Scientist: The target is a bacterial cyclophilin-like domain-containing protein.

Target sequence: MYRRAFLCLTLLAFGWAGPMQAEPSAAKDTTAMTKIRVILPDATLTATLDNSAAGRSFAALLPMDLTLNDYHGIEKISDLPGKLDTTGAPRAYKPETGDITLYAPWGNLAIFIKPFSSAAGLVRLGTFDGAIAPLQKSGALSARFELAE

Starting minibinder: FEELFSKLNKIPYKFWKLIQNPNISPEELEEALEEAIENVNSLLERLKERLAEEEDPEEREEVTMRIEVAEIRFELDKEDARKRIEELRAQQ

Co-folded model of the target and the binder:
């Protein structure tokens, strides 16, 4: 049943009181809408991953340390330690500033610090929650990616 | 088309790795750039020839867009390489 049935609903005697927390969707939905921290030398940023096969497989790689390198002054990019599952992803995506993406043809992480043209094989994984000024510095940046609580 | 795009995608990836190499000489990077230009132009030409024979309008539109993006990215790759070469020469 129903969202209300979920939401509300669910006063079910399932042992859940107030917000229902049985094994079901509420807890998994919260986990599936994954927040991450990206720790840079001078700042810590937060981002929200998409609830998609790609977003979930990216989360499964965390925690990890990457070196983010400049690419054209448009992206910060790095190789990834594993392959992502792009099932269900659109064939192309038009990136916006703050997007966290996979470029499937290279298999690399690409964080966009400026917009770019729609590109085949680009898969959005998530986006930063706010301003990304610390990422917009020229040069390589050490970054630790980890789940945020 | 996918075989040609696969080859085309490898050139900028390898080239980006070379730009990141702290020990590359400007002469090595120049040679790599010249070779990349020749190879990318050849692959783009083959893609455009194959595109001219494609009759499916959706496939034509998709391939056209992919070629245009590849051209834009490679122009940026060349700019980055030329800046890196100038930087390396200034350090000699």
């Amino acid at each position: 049943m129903y969202r209300r049935a979920f939401l509300c609903l669910t006063l079910l005697a399932f042992g859940w009181a107030g917000p229902m927390q049985a094994e079901p969707s509420a807890a998994k939905d919260t986990t599936a809408m994954t927040k991450i921290r990206v720790i840079l030398p001078d700042a810590t940023l937060t981002a929200t991953l998409d609830n998609s096969a790609a977003g979930r497989s990216f989360a499964a790689l965390l925690p990890m340390d990457l070196t983010l390198n400049d690419y054209h002054g448009i992206e910060k990019i790095s190789d990834l330690p594993g392959k992502l599952d792009t099932t269900g992803a659109p064939r192309a995506y038009k990136p916006e500033t703050g997007d966290i993406t996979l470029y499937a043809p290279w298999g690399n992480l690409a964080i966009f610090i400026k917009p770019f043209s729609s590109a085949a094989g680009l898969v959005r994984l998530g986006t930063f929650d706010g301003a990304i000024a610390p990422l917009q510095k020229s040069g390589a940046l050490s970054a630790r990616f980890e789940l945020a609580e | 088309f996918e075989e040609l795009f696969s080859k085309l995608n490898k050139i900028p990836y390898k080239f980006w790795k070379l730009i990141q190499n702290p020990n590359i000489s400007p002469e090595e990077l120049e040679e790599a750039l010249e070779e990349a230009i020749e190879n990318v132009n050849s692959l783009l030409e083959r893609l455009k020839e194959r595109l001219a024979e494609e009759e499916d309008p959706e496939e034509r539109e998709e391939v056209t867009m992919r070629i245009e993006v590849a051209e834009i990215r490679f122009e940026l790759d060349k700019e980055d390489a030329r800046k890196r070469i100038e930087e390396l020469r200034a350090q000699q």

All structures and changes in binding here are predictions, not measurements.

Does the binder mutation I72->Q strengthen its hold on the target?

Colleague: No, predicted binding stays roughly where it was. On helix 3, I72 rests against the target's F116, whereas glutamine hydrogen-bonds to the neighbouring S117. The trade appears even, and the starting sequence remains the working design.

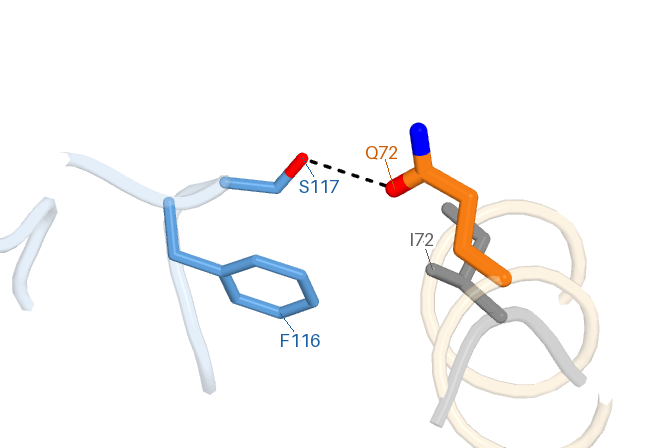
I72->Q beside target F116 and S117, with the old side chain gray, the new one orange and target residues blue. Dashes in these pictures mark polar contacts in a single prediction; the discussion ignores those that don't recur across predictions.

Scientist: With N9->Q, R66->T, I72->V and D77->E, does it bind more or less avidly?

Colleague: Less avidly, by prediction, so the set is dropped. Originally, binder N9 meets target P105 and W106, R66 meets target A120, I72 meets target F116, and D77 hydrogen-bonds to target Y71 and H72. The variant cannot be placed reliably, so the cause is unclear.

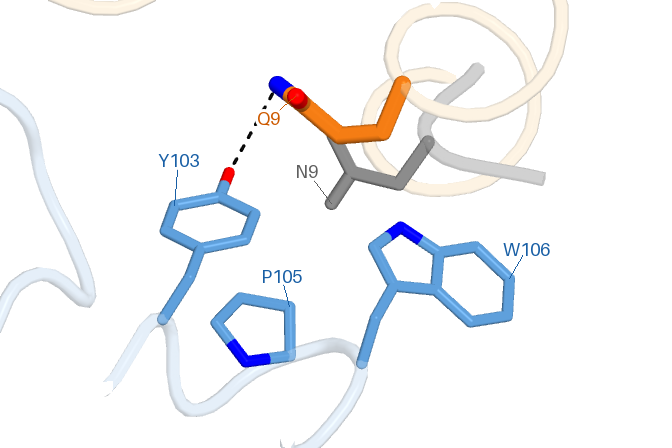
N9->Q with target Y103, P105 and W106.

Scientist: Do N9->H and E62->Q raise, lower or preserve binding?

Colleague: They are predicted to preserve it, and neither is kept. Histidine on helix 1 retains the contact with target P105 and the backbone hydrogen bond to W106. On helix 3, glutamine replaces a salt bridge to target R91 with a hydrogen bond, suggesting that a charge at 62 is dispensable.

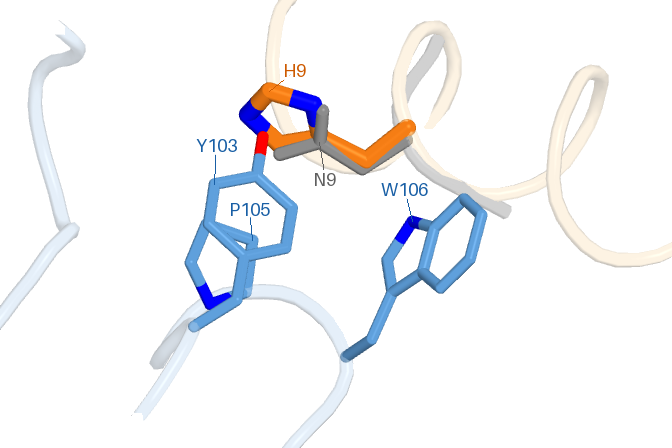
N9->H with target Y103, P105 and W106.

Scientist: Is P12->Q with Y13->K favourable for binding?

Colleague: Yes, the prediction is favourable, and both enter the working design. These helix 1 positions still lie against target W106. Where tyrosine hydrogen-bonds to target D79, lysine forms a salt bridge and also bonds to the W106 backbone, plausibly a better match for this acidic spot.

The binder shifts too: its W16 gains target W106, and its V69 gains target Y103 and A119, while its N9 loses the backbone bond and its R73 leaves target F116. Neither mutation can take sole credit.

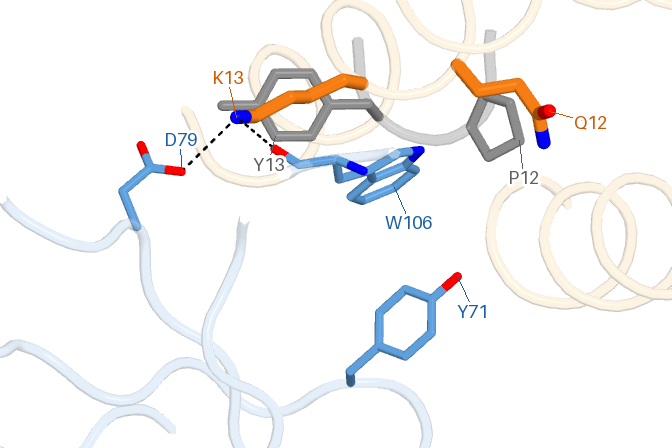
Y13->K and P12->Q with target Y71, D79 and W106.

Scientist: Which binds more tightly, the working design or a variant with K13->N, E58->Q, V69->N and E79->W?

Colleague: The working design, by a large predicted margin. The variant has no trustworthy bound arrangement. It removes the charges that pair binder K13 and E58 with target D79 and R91, and puts an amide where valine sits against target Y103, A119 and A120. Any of these might hurt. Binder E79 has no stable contact to lose.

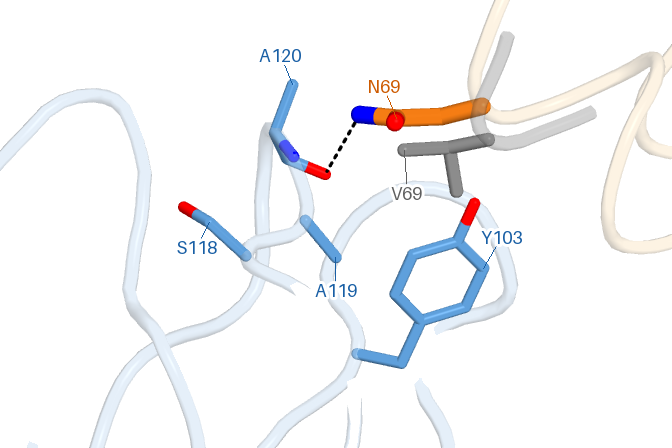
V69->N with target Y103, S118, A119 and A120.

Scientist: Does N9->V with E58->Q make a tighter or looser binder?

Colleague: Looser, as modelled, so both are discarded. In the working design, N9 touches target P105 and E58 pairs with target R91. Losing that charge pair may matter, but the variant's placement is too uncertain to tell.

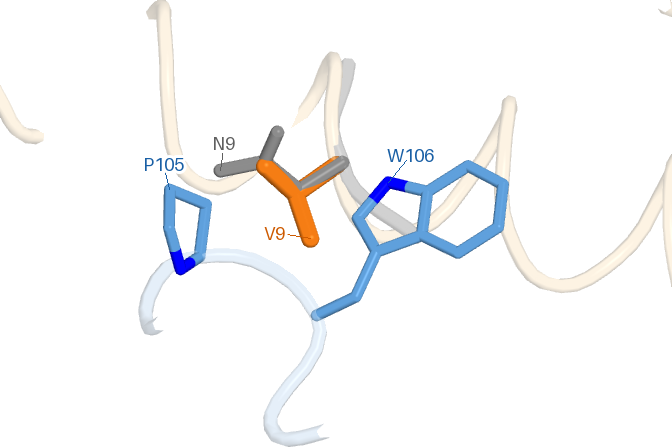
N9->V with target P105 and W106.

Scientist: Do Q12->I, E58->D, E62->D and F74->H strengthen the hold?

Colleague: No, computed binding gets weaker, and the working design stands. Binder Q12 lies against target W106, both glutamates reach target R91, and binder F74 has no lasting target contact. Without a dependable structure for the variant, the contacts cannot explain this step.

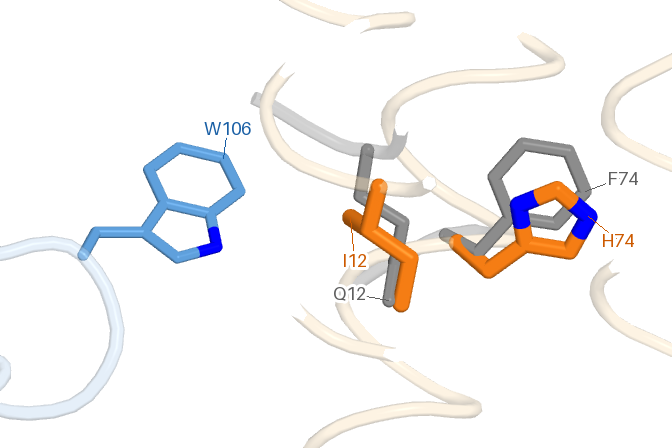
Q12->I and F74->H with target W106.

Scientist: Does the V69->T variant bind less or more avidly?

Colleague: Far more avidly, the prediction says, and it becomes the working design. Threonine is about valine's size and keeps the packing against target Y103 and A119, while its hydroxyl hydrogen-bonds to the backbone of A120. Binder R66 also settles against that alanine. Adding a bond without disturbing the fit probably explains the gain.

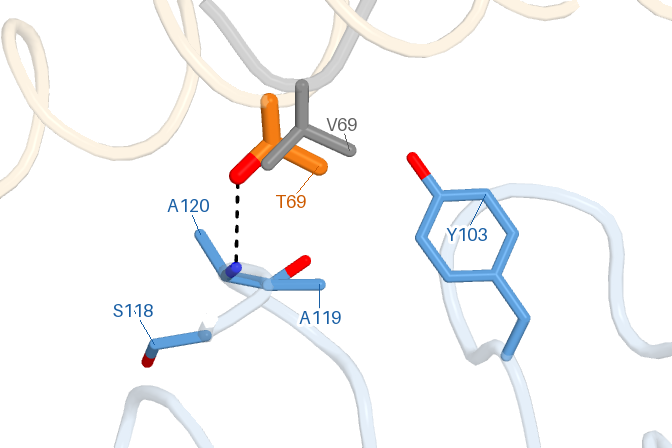
V69->T with target Y103, S118, A119 and A120.

Scientist: Do Q20->S and R73->K raise, lower or preserve binding?

Colleague: They lower predicted binding and are left out. Binder position 20 has no persistent contact either way. R73 lies against target Y71 and Y103, whereas lysine hydrogen-bonds to Y71 and touches Y103 and W106. Arginine's broad, flat end may suit these aromatic rings better, though this step does not isolate it.

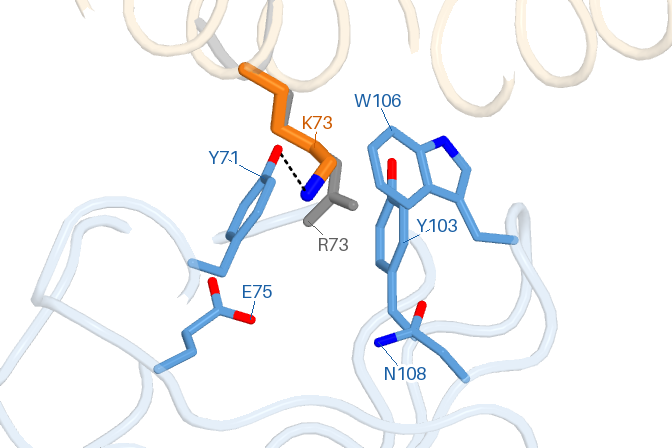
R73->K with target Y71, E75, Y103, W106 and N108.

Scientist: Is E62->T a favourable change?

Colleague: It is predicted to be neutral, and is not adopted. Threonine keeps the contact with target R91 and adds a hydrogen bond, while binder E61 picks up a salt bridge to that arginine. The target loop there seems to accept several polar arrangements.

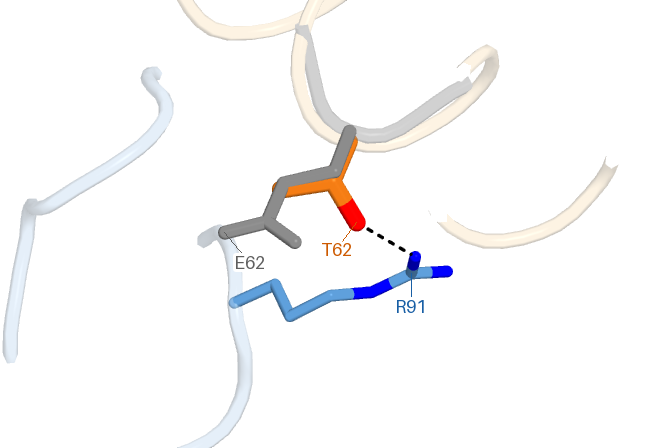
E62->T with target R91.

Scientist: Compare R73->Y with the working design: which binds more tightly?

Colleague: The working design is expected to, so arginine stays. Tyrosine keeps target Y71 and Y103, reaches F116, and adds a hydrogen bond to E75 and a backbone one to Y71. Binder E79 also gains target H72. These extra contacts leave the loss unexplained.

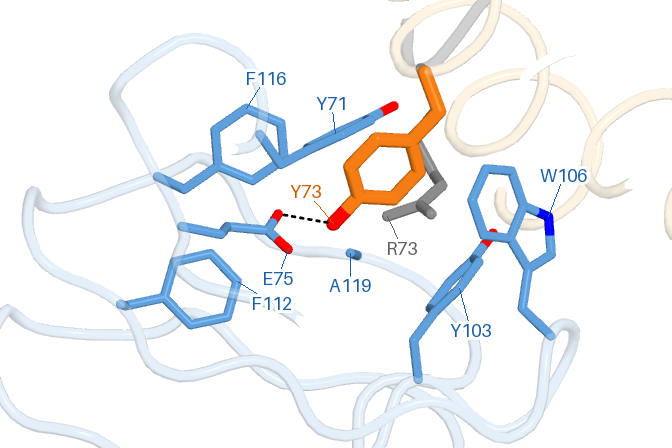
R73->Y with target residues including Y71, E75, Y103 and F116.

Scientist: Is the binder tighter or looser with K48->Y, E58->D, L76->M and D80->E?

Colleague: Tighter, by prediction, and all four are carried forward. Position 48, on helix 2, makes no steady contact before or after. Binder D58 makes a backbone hydrogen bond to target R91, which glutamate only grazes. Methionine, like leucine, sits against target H72 and F116, and binder position 80 trades its hydrogen bond to H72 for packing. Binder W16 gains target H72 and loses I77. A better fit around that histidine is possible, but no single mutation can be credited.

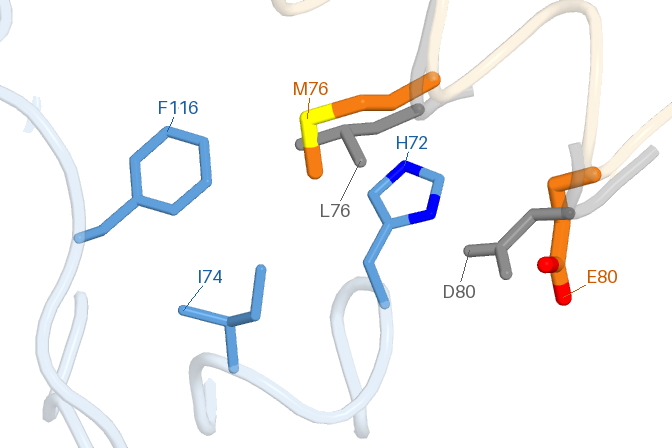
L76->M and D80->E with target H72, I74 and F116.

Scientist: Does R66->I with D77->V strengthen binding?

Colleague: No, modelled binding gets far weaker, and both are rejected. Isoleucine only brushes target A120, where arginine rests against it. Valine touches target Y71 and W106 but cannot make aspartate's hydrogen bonds to Y71 and H72. Binder D58 and R73 also lose their bonds to target R91 and Y103. New contacts elsewhere apparently fail to compensate.

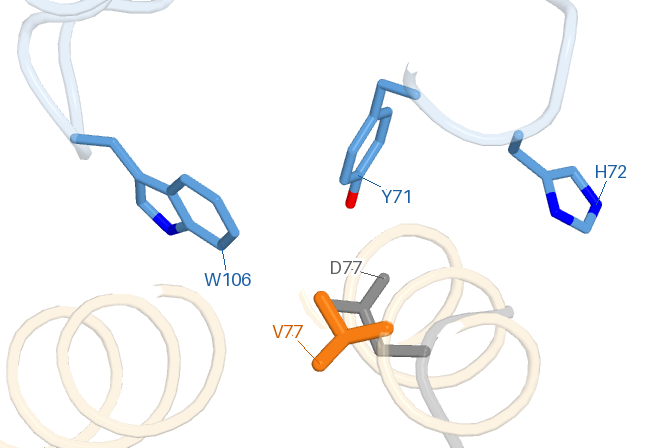
D77->V with target Y71, H72 and W106.

Scientist: Does the E80->A variant bind less or more avidly?

Colleague: About equally, as computed, so E80 stays. Glutamate leans on target H72 and alanine hardly reaches it, which suggests that this contact contributes little.

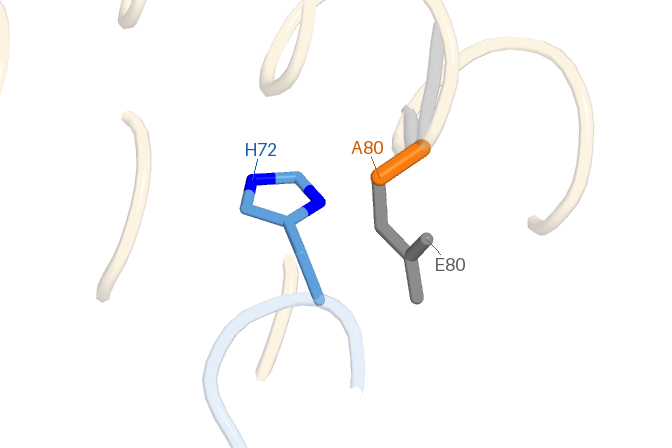
E80->A with target H72.

Scientist: Does E80->R raise, lower or preserve binding?

Colleague: It preserves predicted binding, and the working design is unchanged. Arginine also lies against target H72, although binder R73 loses its hydrogen bond to target Y103. Charge at 80 seems to matter little.

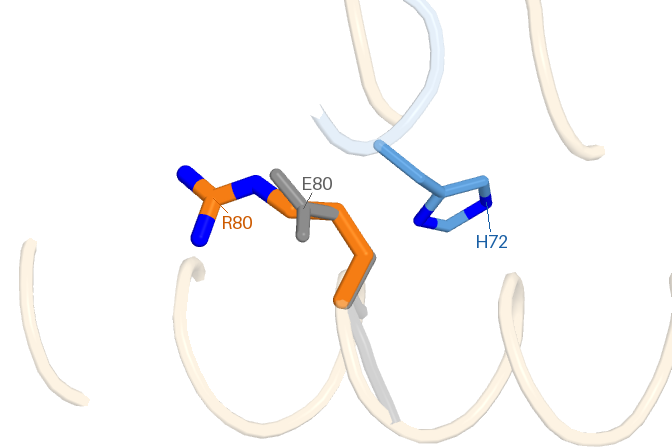
E80->R with target H72.

Scientist: Is E62->D favourable?

Colleague: Neither favourable nor harmful in the prediction, so glutamate remains. The shorter acid keeps both the packing and the salt bridge with target R91, which probably explains the tie.

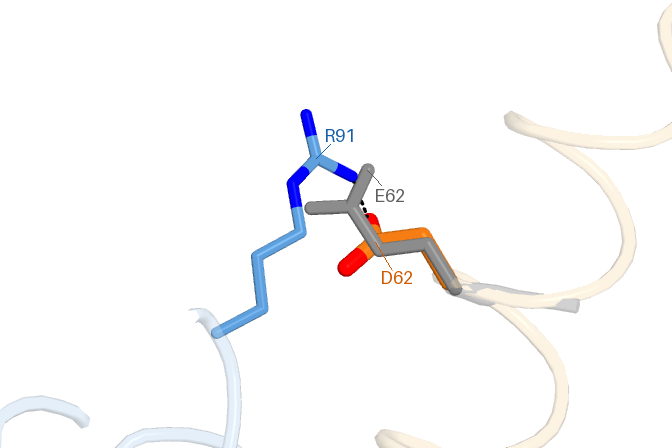
E62->D with target R91.

Scientist: Which binds more tightly, the working design or the variant with E62->R and R73->N?

Colleague: The working design, as modelled, and it is retained. Arginine at 62 still touches target R91, but replaces a salt bridge with like charges, while binder D58 swaps its backbone bond to R91 for a salt bridge. Asparagine at 73 keeps the hydrogen bond to target Y103 but loses the packing against Y71, Y103 and W106. Either mutation could be responsible.

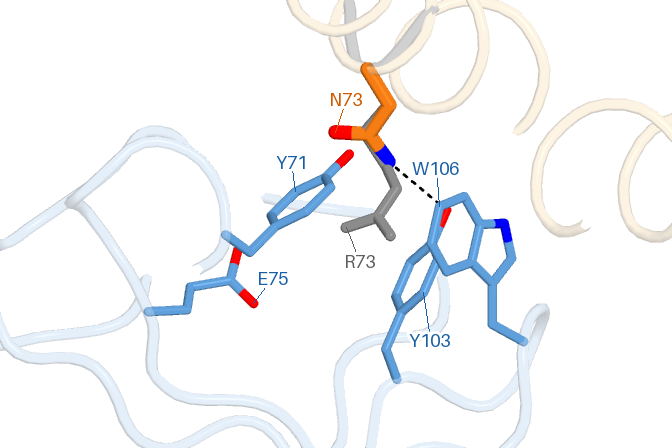
R73->N with target Y71, E75, Y103 and W106.

Scientist: Is the K13->D variant tighter or looser?

Colleague: Looser, by prediction, so lysine stays. Aspartate still touches target W106, but loses the bond to its backbone and the salt bridge to target D79. Placing one acid near another probably adds repulsion.

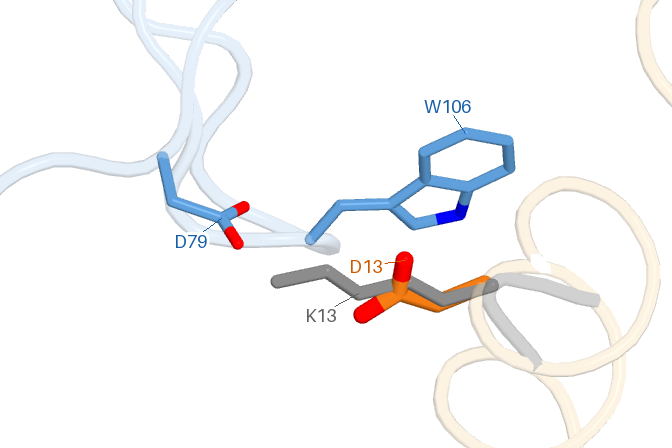
K13->D with target D79 and W106.

Scientist: Which design is best overall?

Colleague: The one carrying P12->Q, Y13->K, K48->Y, E58->D, V69->T, L76->M and D80->E. It is predicted to bind far better than the start, with a confidently modelled interface.

Final sequence: FEELFSKLNKIQKKFWKLIQNPNISPEELEEALEEAIENVNSLLERLYERLAEEEDPDEREEVTMRIETAEIRFEMDKEEARKRIEELRAQQ

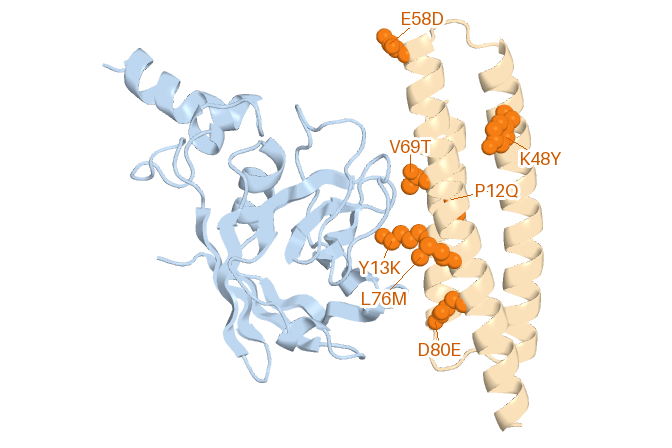
The final complex, with the target pale blue, the binder pale orange and side chains that differ from the start as orange spheres.

Scientist: What does this target want from a binder?

Colleague: The predictions favour helices 1 and 3 lying against the target's aromatic residues, secured by well-placed polar groups. Single mutations give the clearest evidence: threonine at binder position 69, small enough to fit and able to bond to the target's A120 backbone; lysine at 13, pairing with target D79; and arginine at 73, against target Y71, Y103 and W106.

Aspartate at 77, bonded to target Y71 and H72, looks worth keeping, though it changes only alongside other mutations. Binder W16, against the target's rings, and K17, paired with target D79, are never varied. Binder I72 and M76 give target F116 a nonpolar surface, although glutamine does about as well at 72. Position 62 accepts acidic or neutral polar residues, and 80 tolerates alanine or either charge.

The predictions argue against an acid at 13 and tyrosine at 73. Less certainly, since these come in combinations, they disfavour lysine or asparagine at 73, asparagine at 69, glutamine at 58, and replacing binder R66 and D77 together.